# Designing a minibinder against an invasion associated locus B family protein

The target is an invasion associated locus B family protein from Hyphomicrobiales. Its sequence, which may represent one domain, is: MKQTVKLKTAILSLALVAGLAGPASAQDAPALPGGASSLTETYGDWRVACQLVEEAKHCVMSQQQLRQDGQRVVTIELQTGPDAALVGTLVLPFGLQLDAGATLQVDEQPAMAPLSFHTCLPAGCIIRVRFDSETVTGLRAGTKLQAATRTADTGTEFSIAISLSGFTAALDRLTALSA

The site lies mostly on strands and mixes polar side chains with nonpolar patches. The starting design is a helical minibinder of 70 residues: MSELEKFFEENKFSKFQQEFMREFVEEFGEERALEIIRLFVAEGLFEDDDDDDESFFLFMNLMRMFLQSQ

Predicted structure:
Amino acid sequence: MKQTVKLKTAILSLALVAGLAGPASAQDAPALPGGASSLTETYGDWRVACQLVEEAKHCVMSQQQLRQDGQRVVTIELQTGPDAALVGTLVLPFGLQLDAGATLQVDEQPAMAPLSFHTCLPAGCIIRVRFDSETVTGLRAGTKLQAATRTADTGTEFSIAISLSGFTAALDRLTALSA
Amino acid sequence: MSELEKFFEENKFSKFQQEFMREFVEEFGEERALEIIRLFVAEGLFEDDDDDDESFFLFMNLMRMFLQSQ
Repeated sequence: MKQTVKLKTAILSLALVAGLAGPASAQDAPALPGGASSLTETYGDWRVACQLVEEAKHCVMSQQQLRQDGQRVVTIELQTGPDAALVGTLVLPFGLQLDAGATLQVDEQPAMAPLSFHTCLPAGCIIRVRFDSETVTGLRAGTKLQAATRTADTGTEFSIAISLSGFTAALDRLTALSA
Repeated sequence: MSELEKFFEENKFSKFQQEFMREFVEEFGEERALEIIRLFVAEGLFEDDDDDDESFFLFMNLMRMFLQSQ
């Protein structure tokens, strides 16, 4: 009686893929907490909002101030940029001297270089802003960001304070969500 | 074919930008949404050196906040 040992088809060790989907799997998509497609959180006077669309996640932090009649007097919207900078938009009301630009100042720190208006849209007149890492450090330690310009009709000072209450918490969250 | 999809055939938008605009239309209605989007194209806000998705999101989200407050 001859026994032929059948080689069990050792299913090849499809050790295929190196263990588990590592954190950098080829199919990982950016995600928000709980698998949500959008998120809004409030930190003091700042809001953090994210949206996930077509595997792309985008987050901003913002503050909007309204008058009692509901008229918008300032909006600021910021997102993370390279080198720990923040980039975004500042929206001021119509009726300002656009040629004068606007000056930003954190508390009693030296005022920043004047900024030019970019354009006016239905939402208001827009200034593009960029805060380098040194300025961001000042914002984290500050209580207000003052925006100052002039009215077009009388040339009087128009000034508005953007609260920095919750700025650090909002920025920490924005940074974590944007990673 | 919706007016939005015809608009996509006439202009060059990334996949992300197209999907964002579809959601924008769903939230605010096609007529109002396209009015804002056409204004941005006519002003060259998407055509400067800002054809990346980050600049697009920044301006469109600003307009979303504006429309939500009305």

Binder helix 4 lies across the target's strands, near V60, E77, T89 and V91. Helix 2 meets target residues Q51, V53 and E54, while helix 3 rests on L121 and P122. All structures and outcomes here are predictions from a structural model, plausible but untested by experiment. Each mutant is made from the running best, initially the starting design, and compared with it.

1. L58Q and F59Q alter neighbours in binder helix 4. L58 lies against the target's E77, Q79, G88 and T89, and F59 against I126 and R128. The pair is predicted to be severely damaging and is dropped. The model finds no reliable binding arrangement. Burying polar amides in place of hydrophobic side chains is probably costly, though neither change is tested alone.

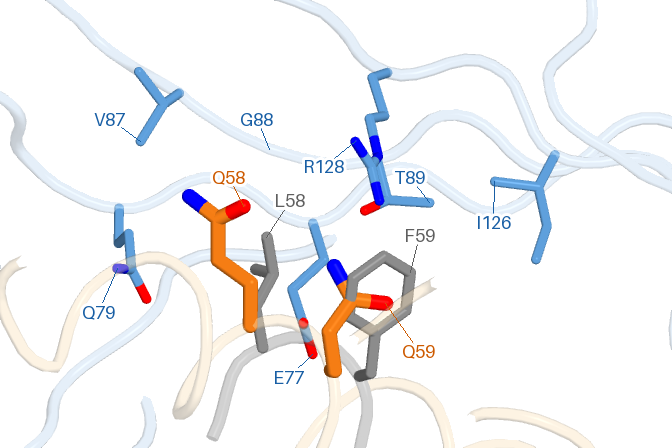
Binder changes L58Q and F59Q near target E77, Q79, T89, I126 and R128, with old side chains gray, new ones orange and target residues blue. Here and below, any dashes link polar atoms that lie close in one sampled model; the discussion ignores those that don't recur across predictions.

2. L58K replaces the same binder leucine, and R64K replaces an arginine hydrogen-bonded to target Q51. Together they are predicted to be tolerated, without gain, so the starting design stays. K58 touches only target Q79, and K64 has no lasting contact. The binder shifts, bringing F16 against target Q51 and M65 against target T75, which may offset the losses.

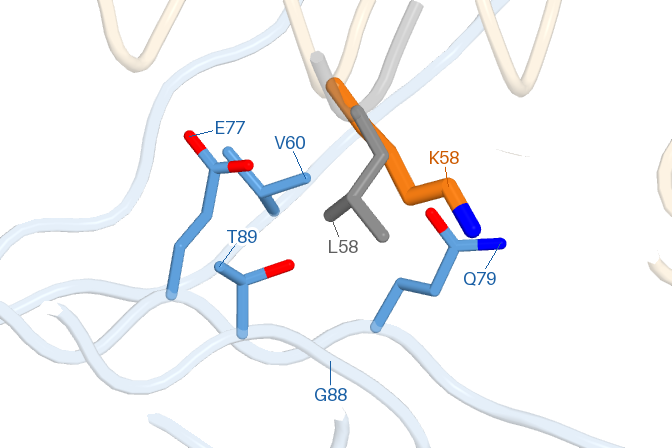
Binder change L58K beside target E77, Q79, G88 and T89.

3. F16R and L62Y affect separate binder helices. F16 covers the target's V53, A56 and H58, while L62 sits on V91 and I126. This mutant is expected to be a far weaker binder and is discarded. It cannot be placed on the target with confidence. A charge on one largely nonpolar patch, or a bulky ring on the other, could be responsible.

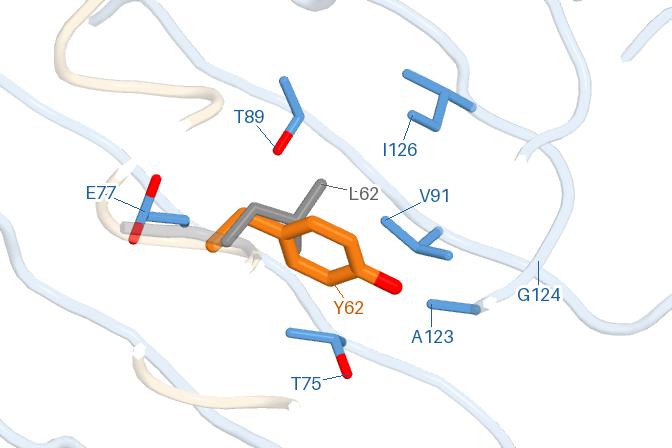
Binder change L62Y among target T75, T89, V91 and I126.

4. L62H changes only the binder leucine that rests on target V91 and I126. The predicted effect is negative, and the leucine stays. Again no dependable complex emerges. The patch seems to prefer an aliphatic side chain to a ring bearing polar atoms, which would also fit the tyrosine result.

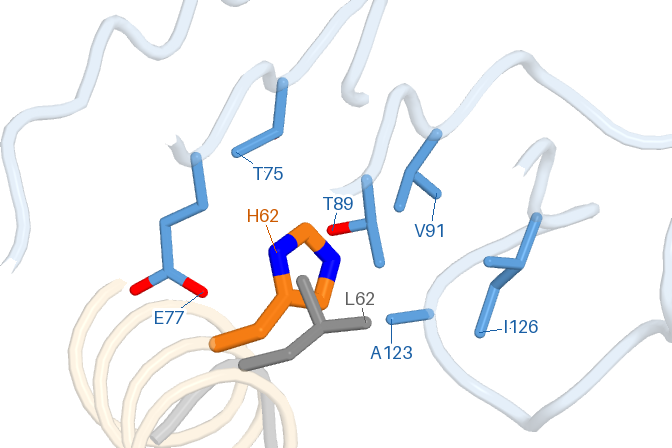
Binder change L62H near target T75, V91 and I126.

5. E54P and L58D both fall in binder helix 4. Its E54 only grazes target H58 and Q79, while L58 covers the surface around target E77 and T89. The combination is predicted to be highly damaging and is rejected. The binder's position becomes uncertain. Proline may disturb the start of the helix, and the short aspartate could hold its charge too near target E77.

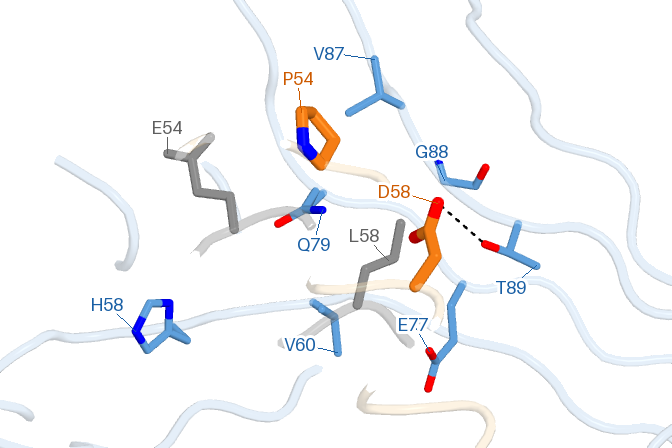
Binder changes E54P and L58D near target H58, E77, Q79 and T89.

6. E23Q neutralizes a glutamate in binder helix 2 that hydrogen-bonds to target Q51. The predicted effect is neutral, and the change is not kept. Glutamine makes a hydrogen bond to the same partner, so this contact apparently does not depend on charge.

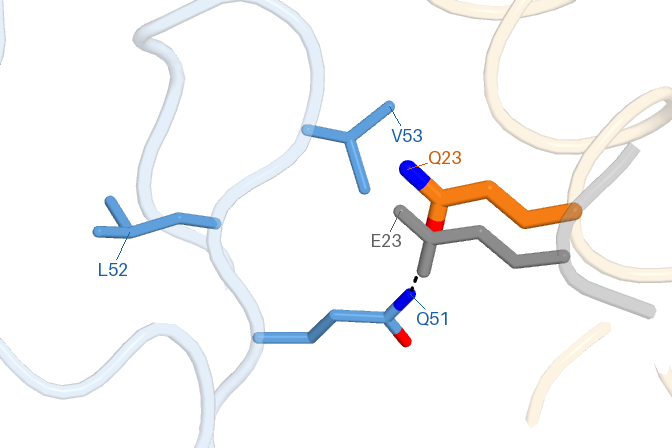
Binder change E23Q beside target Q51, L52 and V53.

7. L58E places an acid where the binder leucine meets target E77, Q79, G88 and T89. It is predicted to be tolerated but no better, and the starting design remains the running best. In a shifted complex, E58 touches target G88 and hydrogen-bonds to the side chain and backbone of T89. These bonds may balance repulsion from target E77, so hydrophobicity is not the only option here.

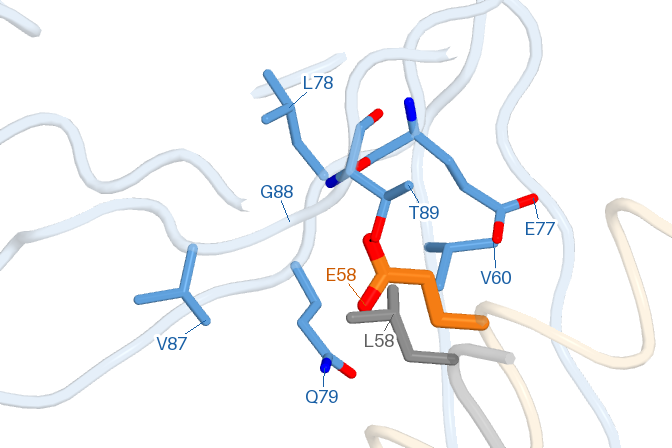
Binder change L58E near target E77, G88 and T89.

8. N61H replaces an asparagine in binder helix 4 that hydrogen-bonds to target E77. The change is predicted to be advantageous, and this mutant becomes the running best. Histidine preserves the bond and also lays its ring against target V60. The added packing probably outweighs the loss of binder L62's contact with target I126 and of binder F66's backbone bond to target R72.

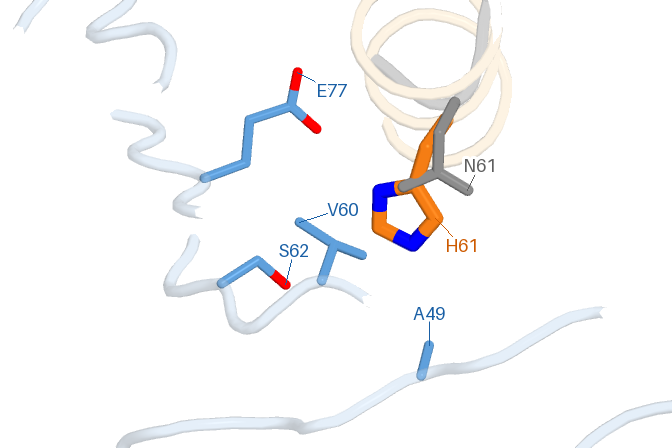
Binder change N61H beside target A49, V60, S62 and E77.

9. F40M and E43A alter binder helix 3, and F57Y alters helix 4. In the running best, F40 has no persistent contact, E43 hydrogen-bonds to target T119, and F57 lies on target H58, C59 and V60. The mutant is expected to be a stronger binder, and all three changes carry forward. M40 reaches target L121, A43 rests on T119, and Y57 keeps the old ring's partners. Binder K15 also gains a salt bridge to target E54. Helix 3 may fit more closely, but the contributions cannot be separated.

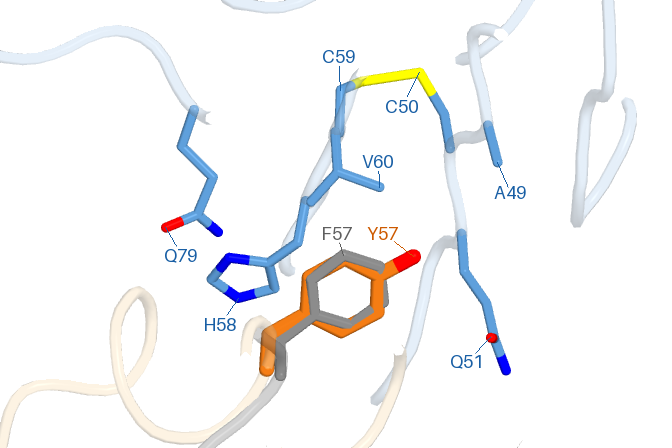
Binder change F57Y beside target Q51, H58, C59 and V60.

10. K15R, E19V and L58F come together. Binder K15 forms the salt bridge to target E54, and binder E19 lies against that same acid and target V53. Binder L58 still covers target E77, Q79, G88 and T89. The predicted effect is strongly negative, and none is retained. R15 hardly reaches the acid, V19 keeps the glutamate's neighbours, and F58 extends to target V60 and L78. The lost salt bridge or crowding by the ring may be responsible, since binder Y57 and F59 also lose contacts.

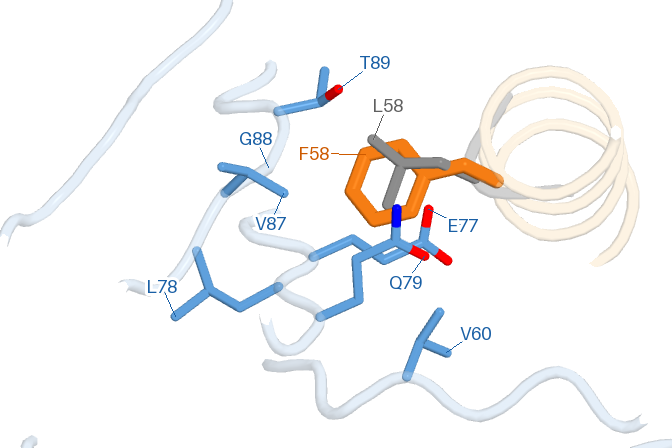
Binder change L58F among target V60, E77, L78, Q79 and T89.

11. E54K and F59Y modify binder helix 4. Its E54 now hydrogen-bonds to target H58 and Q79, while F59 lies on target T89, I126 and R128. The pair is predicted to be advantageous and joins the running best. K54 keeps a backbone bond to target Q79, packs against it and bonds to the backbone of T80. Y59 stays on target T89 and I126 and hydrogen-bonds to R128. Either new bond could help, and both come with packing.

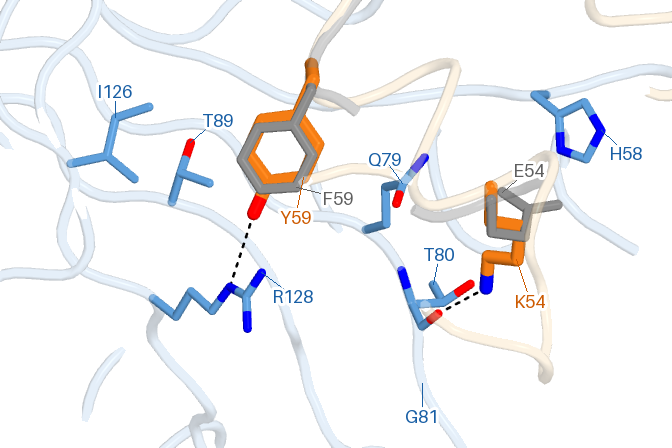
Binder changes E54K and F59Y near target Q79, T80, T89, I126 and R128.

12. F16I, L39M and H61W span three binder helices. F16 covers target V53, A56 and H58, and L39 touches P122. H61 rests on target A49 and V60 while bonding to E77. A weaker binder is expected, so the running best stands. I16 retains only target A56, and M39 stays on P122. W61 spreads onto target C50 and Q51 but loses the E77 bond, while binder Y57 leaves Q51, C59 and V60. The large indole may displace its neighbour, although the reduced coverage by I16 could also matter.

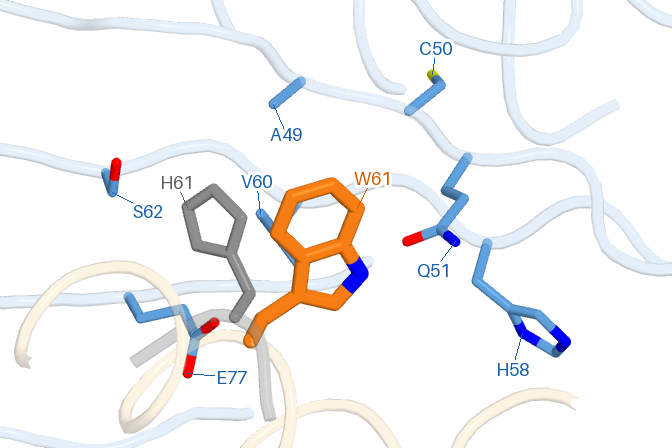
Binder change H61W near target A49, C50, Q51, V60 and E77.

13. D53K reverses the charge of a binder loop residue touching target H58, and M65E replaces a helix 4 methionine lying on target S62. The predicted effect is positive, making this the running best. K53 only brushes target H58, whereas E65 forms a salt bridge with target R47. The backbones of binder A43 and G44 also gain bonds to target H118 and R128, respectively. The salt bridge is a plausible cause, but it is not isolated.

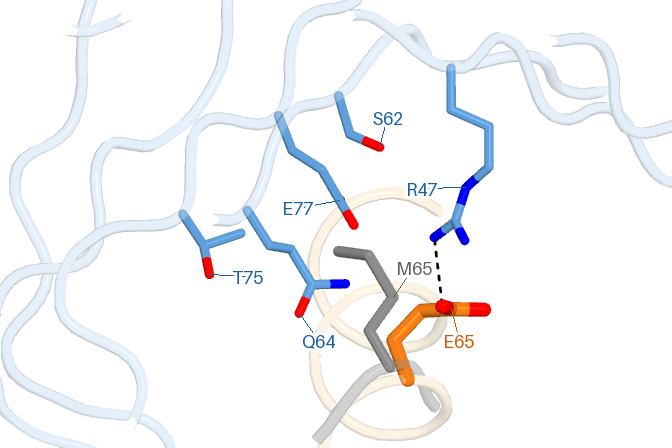
Binder change M65E near target R47, S62 and Q64.

14. L62R replaces the binder leucine, now seated on target T75 and V91, and E65V replaces the partner of target R47. The pair is predicted to be severely damaging and is abandoned. No convincing complex is obtained. Valine cannot form the salt bridge, and arginine brings charge to a patch where histidine already fares poorly. Both may contribute.

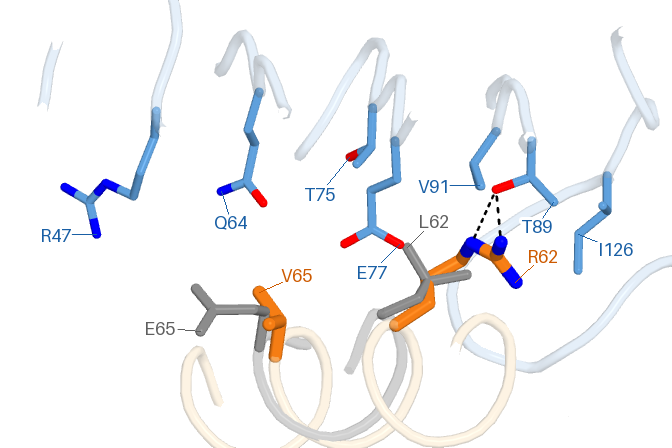
Binder changes L62R and E65V near target R47, T75 and V91.

15. D52E lengthens a binder loop residue whose backbone bonds to target H58. F66L removes a binder ring lying on target P122 and A123. This mutant is expected to be a much weaker binder and is set aside. E52 scarcely contacts target H58, and L66 touches R72 and A123 but leaves P122. Binder F16, L45 and Y59 lose contacts too, suggesting that these modest changes loosen the fit more widely.

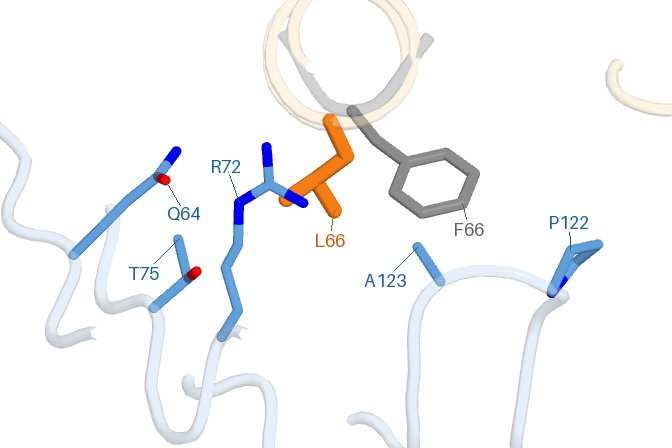
Binder change F66L near target R72, P122 and A123.

16. F20G removes a binder ring from target V53, and L39F enlarges the binder side chain on target P122. The predicted effect is negative, and both are dropped. G20 makes no stable contact, and F39 lies on target L121 instead. Binder F16 and E19 also lose packing, perhaps because glycine destabilizes helix 2, though the phenylalanine may share responsibility.

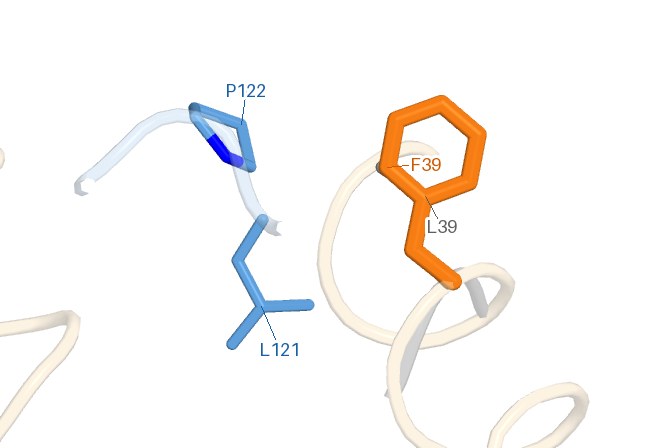
Binder change L39F beside target L121 and P122.

17. Y57R and M63F alter binder helix 4. Y57 covers the target's Q51, H58, C59 and V60, while M63 spans L121, P122 and A123. The combination is predicted to be damaging and is not adopted. R57 hydrogen-bonds to target K57 and H58 but gives up Q51, C59 and V60, and F63 loses target P122. The new polar bonds apparently do not repay the lost packing.

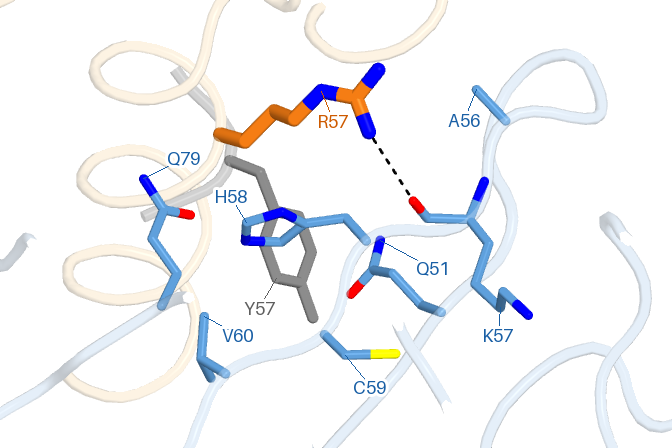
Binder change Y57R near target Q51, K57, H58 and V60.

Mutant 13 is the overall best, carrying F40M, E43A, D53K, E54K, F57Y, F59Y, N61H and M65E. It is expected to be a far stronger binder than the starting design, and its interface is modelled with confidence. Its sequence is: MSELEKFFEENKFSKFQQEFMREFVEEFGEERALEIIRLMVAAGLFEDDDDDKKSFYLYMHLMREFLQSQ

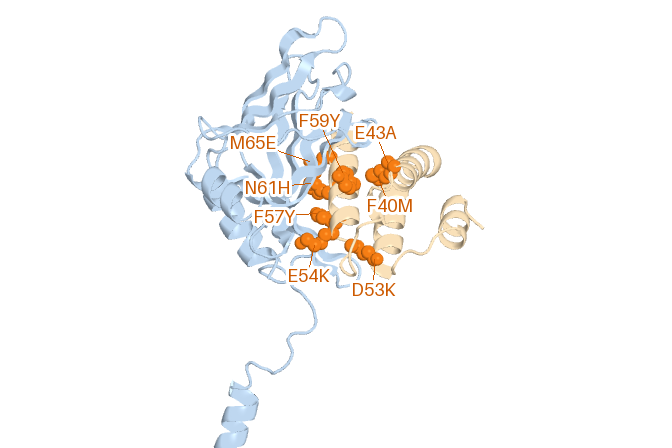
The final complex, with the target pale blue, the binder pale orange and side chains that differ from the start as orange spheres.

The predictions favor a binder whose helix 4 combines close packing with well-placed polar bonds. The clearest evidence supports binder H61, which packs on target V60 while bonding to E77, and the aliphatic binder L62 over target V91. Leucine suits binder position 58, although glutamate is tolerated, and position 23 accepts an acid or an amide.

Other preferences rest on combined changes. They favor aromatic binder residues at 57 over target H58 and V60, at 59 over T89 and I126, and at 66 over P122. They also favor binder K54 beside target Q79 and binder E65 opposite target R47. On the flanks, binder F16 and F20 cover target V53, while binder L39, M40 and M63 cover target L121 and P122.

The predictions argue against polar or charged residues at binder position 62. Less certainly, they discourage oversized rings at 58 and 61, proline or glycine in the contacting helices, and giving up aromatic packing for polar contacts alone.